# Reading the interface of a minibinder against a Brachyspira DUF2262 protein

The surface this binder covers combines strands, loops and a helical stretch, with hydrophobic side chains lying among charged and polar ones. It belongs to a DUF2262 domain-containing protein from Brachyspira.

Target sequence: MKDKDIMDIEVYQIKSNKWQIIKEEKNIILKLLAYKLSSWADDTYLKVIINKETKLKNIIIEWNCADLVFETHKTFFKFDNELPDNLDCKASEDKKSSIIIDADYVYYNLLDYNLLIARSSLEKSKTTRIFDISKFREVVKNIN

The starting binder has 64 residues in three helices: NSEHEARIHIIAIALEFASERGISDEAYEKVSDELRKRALKVLKETGDEEKVIQIIQELLEAAQ

In silico complex, binder last:
Amino acid sequence: MKDKDIMDIEVYQIKSNKWQIIKEEKNIILKLLAYKLSSWADDTYLKVIINKETKLKNIIIEWNCADLVFETHKTFFKFDNELPDNLDCKASEDKKSSIIIDADYVYYNLLDYNLLIARSSLEKSKTTRIFDISKFREVVKNIN
Amino acid sequence: NSEHEARIHIIAIALEFASERGISDEAYEKVSDELRKRALKVLKETGDEEKVIQIIQELLEAAQ
């Protein structure tokens, strides 16, 4: 009998604190994979898109596992042990991503905390993802 | 570093069990801070992963 107990889960931990840095002509994209307990879970990303000239920020959660039901929706955000907040979002055109309306709020909290729990209602179920954001401040310092 | 990684792992276990058992988001959030503190304490005091899982399960089921 194949068994997925806690010890198997620990052995299969995917290190998830490493930000991918993608530099484009106009933007820098910082991508972070959500923590996964198993290899078959969908790859959900937290993306921070920074315009090189204006320094304007866009924050996106790419769920990639199911469609968002509503164009306008809330995404639950909890940083470390702080009180959670339900943030206004718009769905991307392909319905796979939540686009955060108040990007600056999220951006500056990413600099100050180590853990982010995000949750939204997708088709068929609520989906929760965990992001190890502990290296974000270091990454931001190194892209200038 | 190792405490941070342990906390992430504990939360991931808790979220997986909550999903499997159909525990509401409201019930989960009511116990989430206590769950993390108690599970981490058990891990530090005993080093026993099965006890960690047990306390996570008990707290989540009680929160229903």
């Amino acid at each position: 009998m194949k068994d997925k107990d806690i010890m198997d889960i620990e052995v299969y931990q995917i290190k998830s604190n490493k930000w991918q840095i993608i530099k484009e002509e106009k933007n820098i994209i910082l991508k972070l994979l959500a923590y996964k307990l198993s290899s078959w879970a969908d790859d959900t990303y937290l993306k921070v898109i920074i315009n090189k000239e204006t320094k304007l920020k866009n924050i996106i959660i790419e769920w990639n596992c199911a469609d968002l039901v509503f164009e306008t929706h809330k995404t639950f955000f909890k940083f470390d042990n702080e009180l959670p907040d339900n943030l206004d979002c718009k769905a991307s055109e392909d319905k796979k991503s939540s686009i955060i309306i108040d990007a600056d709020y999220v951006y500056y909290n990413l600099l100050d905390y180590n853990l982010l729990i995000a949750r939204s209602s997708l088709e068929k179920s609520k989906t929760t993802r965990i992001f190890d954001i502990s290296k974000f401040r270091e990454v931001v310092k190194n892209i200038n | 570093n190792s405490e941070h990684e342990a906390r992430i792992h504990i939360i991931a276990i808790a979220l997986e069990f909550a999903s499997e058992r159909g525990i509401s988001d409201e019930a989960y959030e009511k116990v989430s801070d206590e769950l993390r503190k108690r599970a981490l304490k058990v891990l530090k005091e005993t080093g026993d992963e099965e006890k960690v899982i047990q306390i996570i399960q008990e707290l989540l089921e009680a929160a229903q």

Every structure and binding outcome here is computed, and none has been measured. Each design mutates the template, meaning the best binder so far.

## Design 1

Do I8A, D25N and E49N make a weaker binder?

Prediction: Yes, weaker. The template's Ile8, in helix 1, rests against target Tyr35, Leu115 and Asp132, while its Asp25, in helix 2, forms salt bridges with target Arg119 and Lys126. Its Glu49, in helix 3, has no steady partner. Lost bulk or charge could be responsible, but the variant's placement is uncertain.

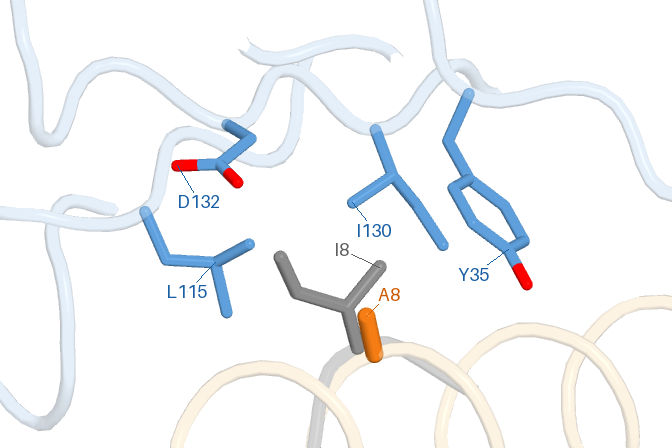
I8A overlaid on the template's pose, with the old side chain gray, the new one orange, and target Tyr35, Leu115 and Asp132 blue. Throughout, dashed lines are the polar contacts of just the one model drawn; some don't hold up in repeat predictions, and the text doesn't count them.

## Design 2

Which binds more tightly, the template or its H9L, I13V, E49P variant?

Prediction: The template. Its His9 touches target Gln13 and hydrogen-bonds to target Tyr35, a bond leucine's side chain cannot make. Proline may also disturb helix 3, though no reliable pose confirms either explanation.

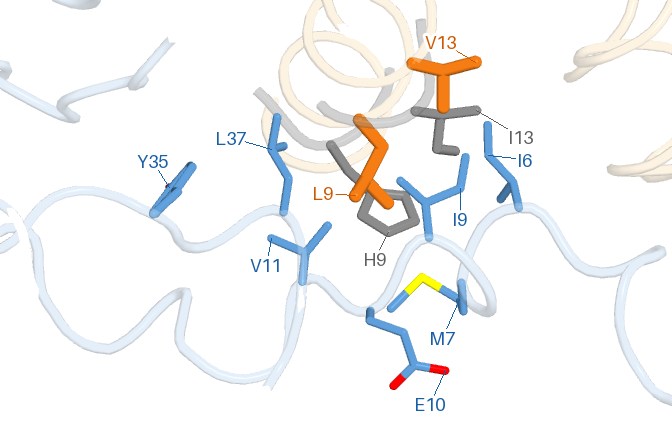
H9L and I13V with target Val11, Tyr35 and Leu37.

## Design 3

Do I13V and D25R push affinity up or down?

Prediction: Down. Binder Ile13 only grazes target Leu37, whereas D25R reverses a charge facing target Arg119 and Lys126. Repulsion is plausible, but the new contacts are unresolved.

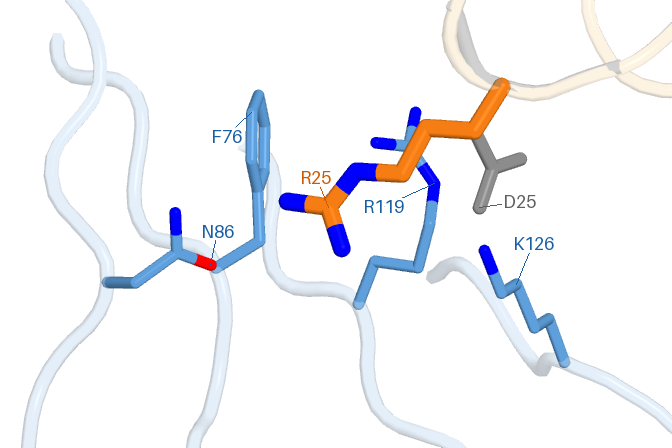
D25R overlaid on the template's pose, with target Arg119 and Lys126.

## Design 4

Are I8F, A12D and D25K favourable for binding?

Prediction: No, unfavourable. Binder Ala12 lies against target Tyr35 and Leu37, where burying aspartate would probably be costly, and D25K removes an acidic salt-bridge partner. The variant has no dependable pose.

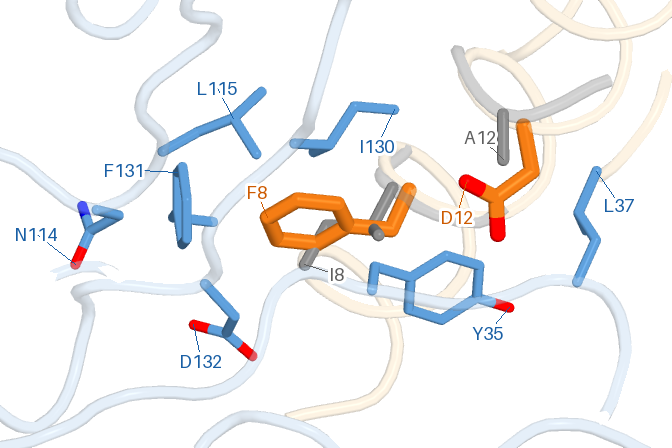
I8F and A12D overlaid on the template's pose, with target Tyr35, Leu37 and Leu115.

## Design 5

Do H9S, I13Y and S32R raise, lower or preserve binding?

Prediction: They lower it. Serine may be too short to keep binder His9's bond to target Tyr35, although the model cannot place this variant securely.

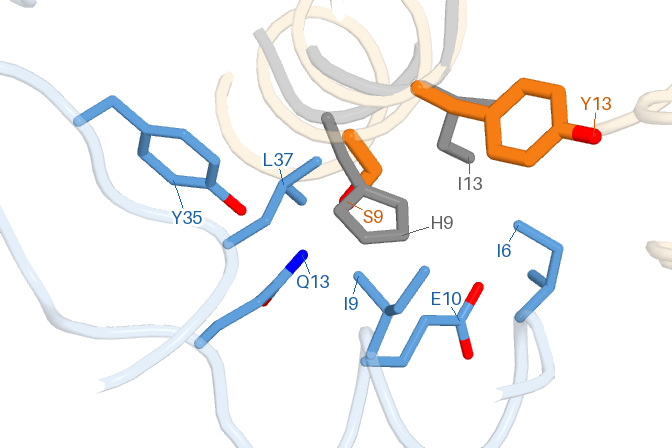
H9S and I13Y overlaid on the template's pose, with target Gln13, Tyr35 and Leu37.

## Design 6

Is the binder weaker with D33T, E49F and I53W?

Prediction: Not weaker, just about equivalent, so the template stays. Its Asp33 only brushes target Asn81, and its Glu49 and Ile53 lack steady contacts. There may be little to lose, but the new pose is uncertain.

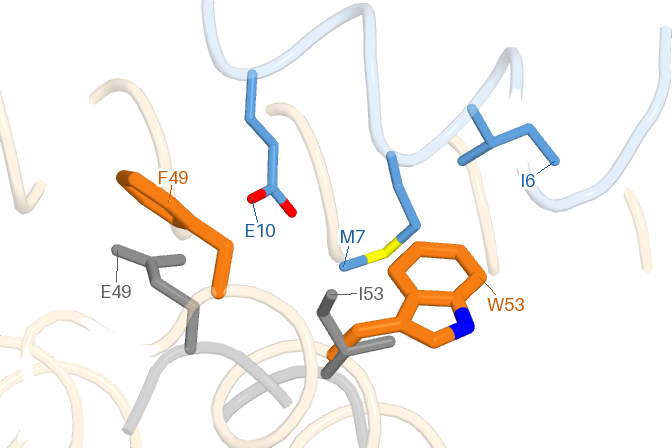
E49F and I53W with target Ile6, Met7 and Glu10.

## Design 7

Compare the H9S, L15V, E49Y variant with the template: which binds more tightly?

Prediction: The template does. Its Leu15 meets target Thr128 and Ile130, which the shorter valine may struggle to reach. With binder His9 also gone and no trustworthy pose, the cause remains open.

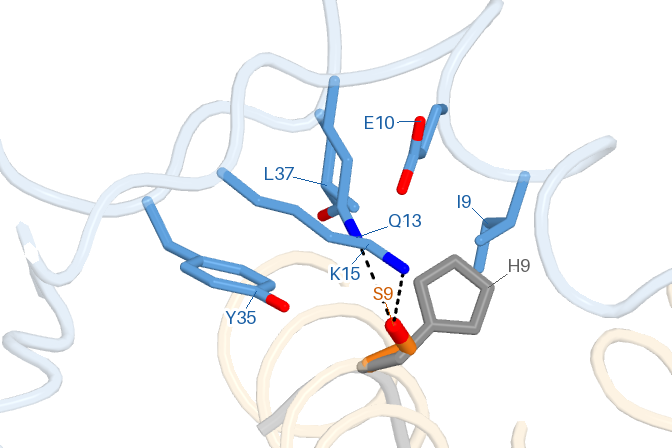
H9S with target Gln13 and Tyr35.

## Design 8

Which way do R36E and Q57R move affinity?

Prediction: Up, and this becomes the template. Binder position 36, in helix 2, gives up its hydrogen bond to target Asn81, but the pose shifts and binder Arg7 bonds to that residue instead. In helix 3, Arg57 reaches target Ile6, where glutamine had no steady contact. Either mutation could drive the gain.

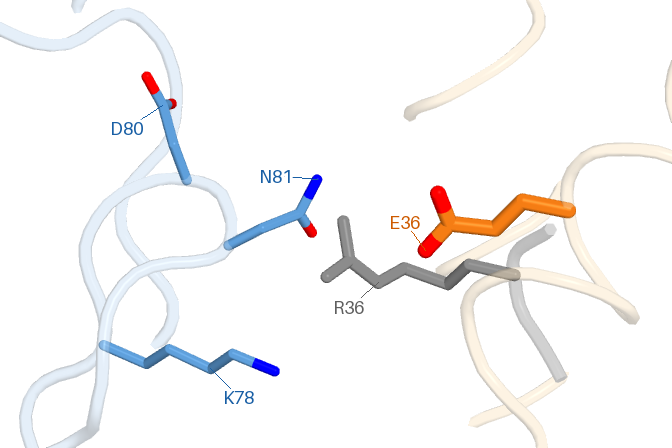
R36E with target Lys78, Asp80 and Asn81.

## Design 9

Is the combination A12I, E16K and A18Q favourable?

Prediction: Yes, strongly, and all three are carried forward. Binder Ile12 lies against target Val11 and Tyr35, where alanine met Tyr35 and Leu37. Binder Lys16 presses on target Leu37 and hydrogen-bonds to its backbone, where glutamate barely reached. Binder position 18 still has no steady partner.

As the pose shifts, binder Arg7 gains a salt bridge with target Asp80, and binder Leu15 meets target Leu37. Fuller hydrophobic packing and the new polar links probably share the credit.

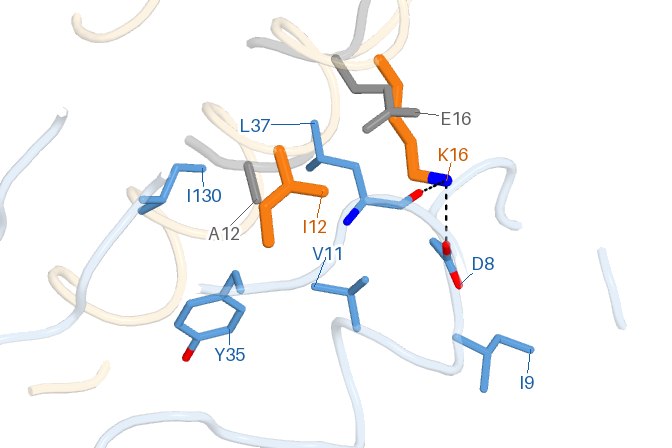
A12I and E16K with target Val11, Tyr35 and Leu37.

## Design 10

Is binding raised, lowered or preserved by R7T, I12A and E49D?

Prediction: Greatly lowered. The binder loses the charge that pairs with target Asp80 and the bulk that covers target Val11 and Tyr35. Both could matter, though no clear pose emerges.

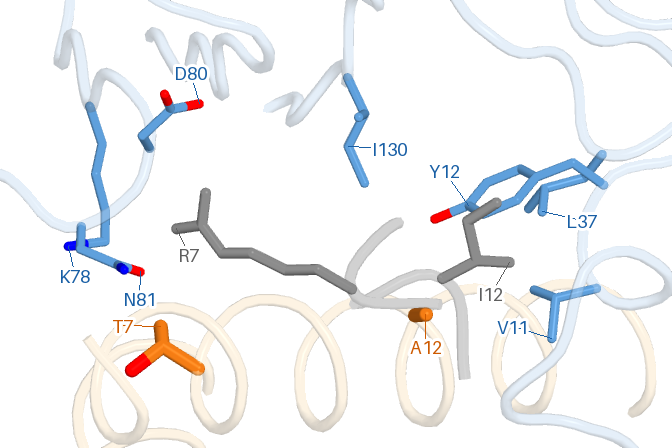
I12A and R7T with target Val11, Asp80 and Asn81.

## Design 11

Do E5D, R7N and I8Y weaken the binder?

Prediction: Yes, greatly. The template's Glu5 and Arg7 form salt bridges with target Lys15 and Asp80, respectively. Shortening one and neutralising the other may break these, while tyrosine may crowd the space Ile8 fills. The actual placement is unclear.

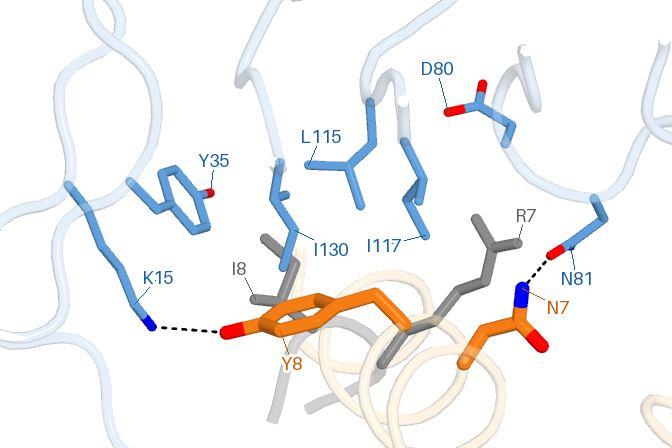
I8Y and R7N with target Tyr35, Asp80 and Leu115.

## Design 12

Which binds more tightly, the I8F, E50D variant or the template?

Prediction: The template, by far. Its Glu50 has no steady target contact, so suspicion falls on I8F. A rigid ring may fit poorly among target Tyr35, Leu115 and Asp132, an inference made without a reliable variant pose.

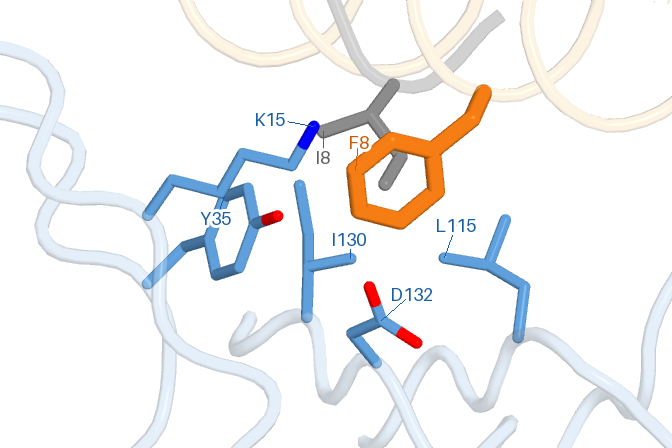
I8F with target Tyr35, Leu115 and Asp132.

## Design 13

Does affinity go up or down with I12K, L15W and E49R?

Prediction: Far down. Binder Ile12 and Leu15 cover a largely hydrophobic patch that includes target Val11, Tyr35, Leu37 and Ile130. A charge and a bulky ring probably suit it badly, though their contacts cannot be assigned.

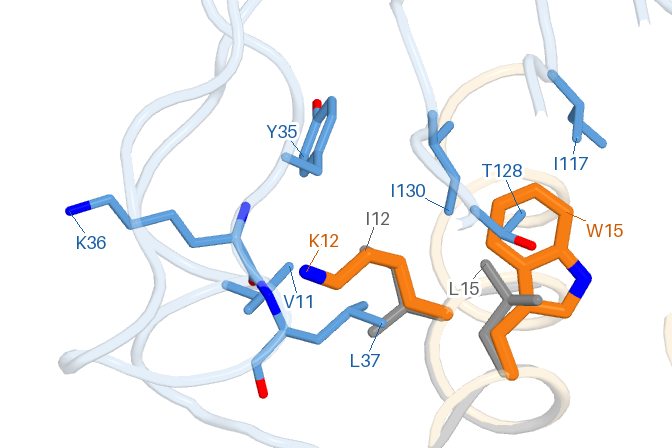
L15W and I12K overlaid on the template's pose, with target Tyr35, Leu37 and Ile130.

## Design 14

Are I8Y, I12V and E36T favourable mutations?

Prediction: No, highly unfavourable. Binder Glu36 only skims target Asn81, so altering the two isoleucines against target Tyr35 seems the likelier cause. The model finds no convincing placement.

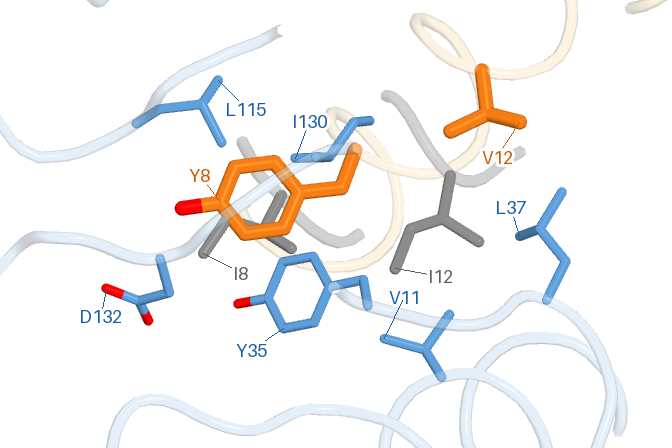
I8Y and I12V with target Val11, Tyr35 and Leu115.

## Design 15

Do I12A, K16E and E29R raise, lower or preserve binding?

Prediction: They lower it. Binder Ala12 trades target Val11 for Leu37, and binder Glu16 touches that leucine without the backbone hydrogen bond. The template's Glu29 leans on target Phe76 and pairs with target Lys78 and Arg119, whereas arginine holds no steady contact, perhaps through repulsion.

In the shifted pose, binder His9 regains its bond to target Tyr35, but binder Arg7 loses its salt bridge and binder His4 loses some packing.

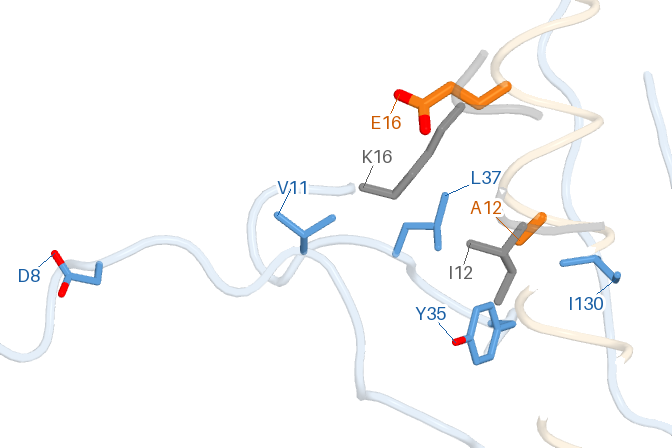
I12A and K16E with target Val11, Tyr35 and Leu37.

## Design 16

Do H4Q, H9Y and I11T make a weaker binder?

Prediction: Far stronger, in fact, and this becomes the template. Binder Gln4 keeps histidine's hydrogen bond to target Asp132 and adds one to the backbone of target Asn114. Binder Tyr9 reaches target Val11, where His9 no longer had a steady partner. Binder Thr11 touches target Leu115 and Ile117 as well as the earlier Ile130.

Elsewhere, binder Phe17 and Arg21 engage target Asp3, while binder Ile53 leaves target Ile6. Helix 1 appears better seated, but no single mutation can claim the gain.

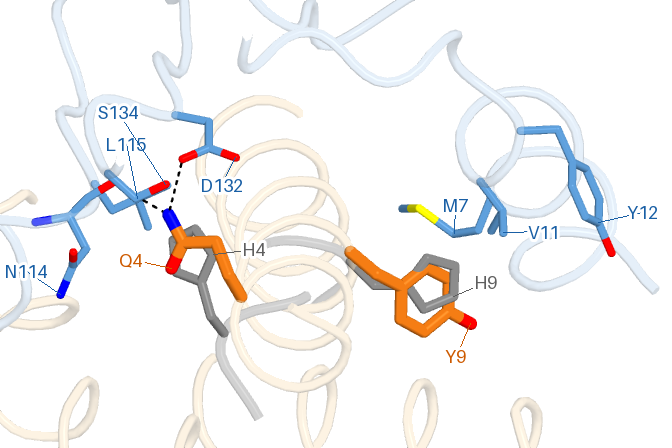
H4Q and H9Y with target Val11, Asn114 and Asp132.

## Design 17

Which binds more tightly, the template or its Y9L, D25E, E36Y variant?

Prediction: The template, by a wide margin. Binder Leu9 loses target Val11, and binder Tyr36 touches target Asn81 without glutamate's hydrogen bond. Binder Glu25 keeps the salt bridge to target Arg119 and adds target Lys126 and Phe76. However, binder Arg7 loses its bridge to target Asp80, and binder Ile8 leaves target Leu115. The losses apparently outweigh the local gains.

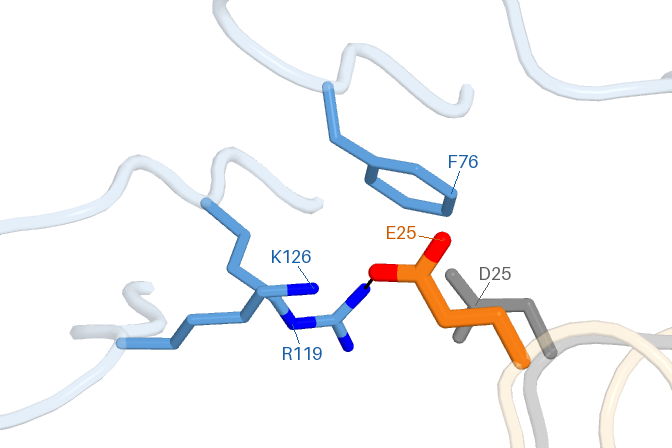
D25E with target Phe76, Arg119 and Lys126.

## What this target wants

The best predicted binder is design 16, far ahead of the start, with H4Q, H9Y, I11T, A12I, E16K, A18Q, R36E and Q57R: NSEQEARIYITIIALKFQSERGISDEAYEKVSDELEKRALKVLKETGDEEKVIQIIRELLEAAQ

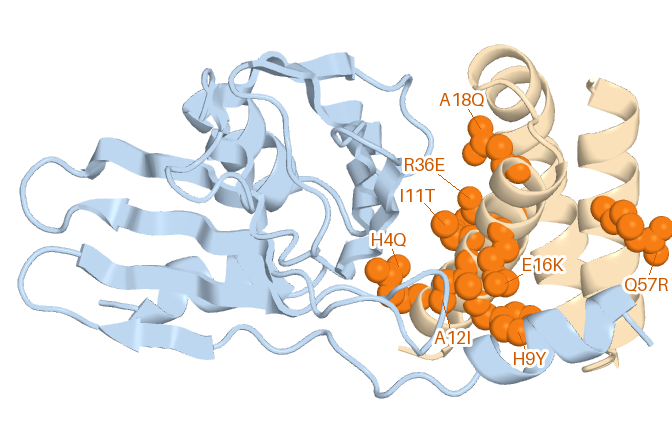
The final complex, with the target pale blue, the binder pale orange and side chains that differ from the start as orange spheres.

The predictions favour an interface carried by helix 1. At its centre, binder Ile8, Thr11, Ile12 and Leu15 cover target Tyr35, Leu37, Leu115, Ile117 and Ile130 with medium-sized, uncharged, branched side chains. The binder's aromatic Tyr9 and Phe17 meet the target's helical Val11 and Met7.

Around that centre, they favour matched polar partners. Binder Gln4 and Lys16 hydrogen-bond to the target backbone, and binder Glu36 to target Asn81. The binder's acidic Glu5, Asp25 and Glu29 pair with target Lys15, Arg119 and Lys78, respectively. Its Arg7 pairs with target Asp80, and its Arg21 and Arg57 with target Asp3.

On the binder, the predictions argue against alanine or aromatic rings at position 8, smaller or charged residues at 12, resizing Leu15, removing Arg7, and positive charges at 25 or 29. Because every design changes several residues together, each of these preferences remains an inference.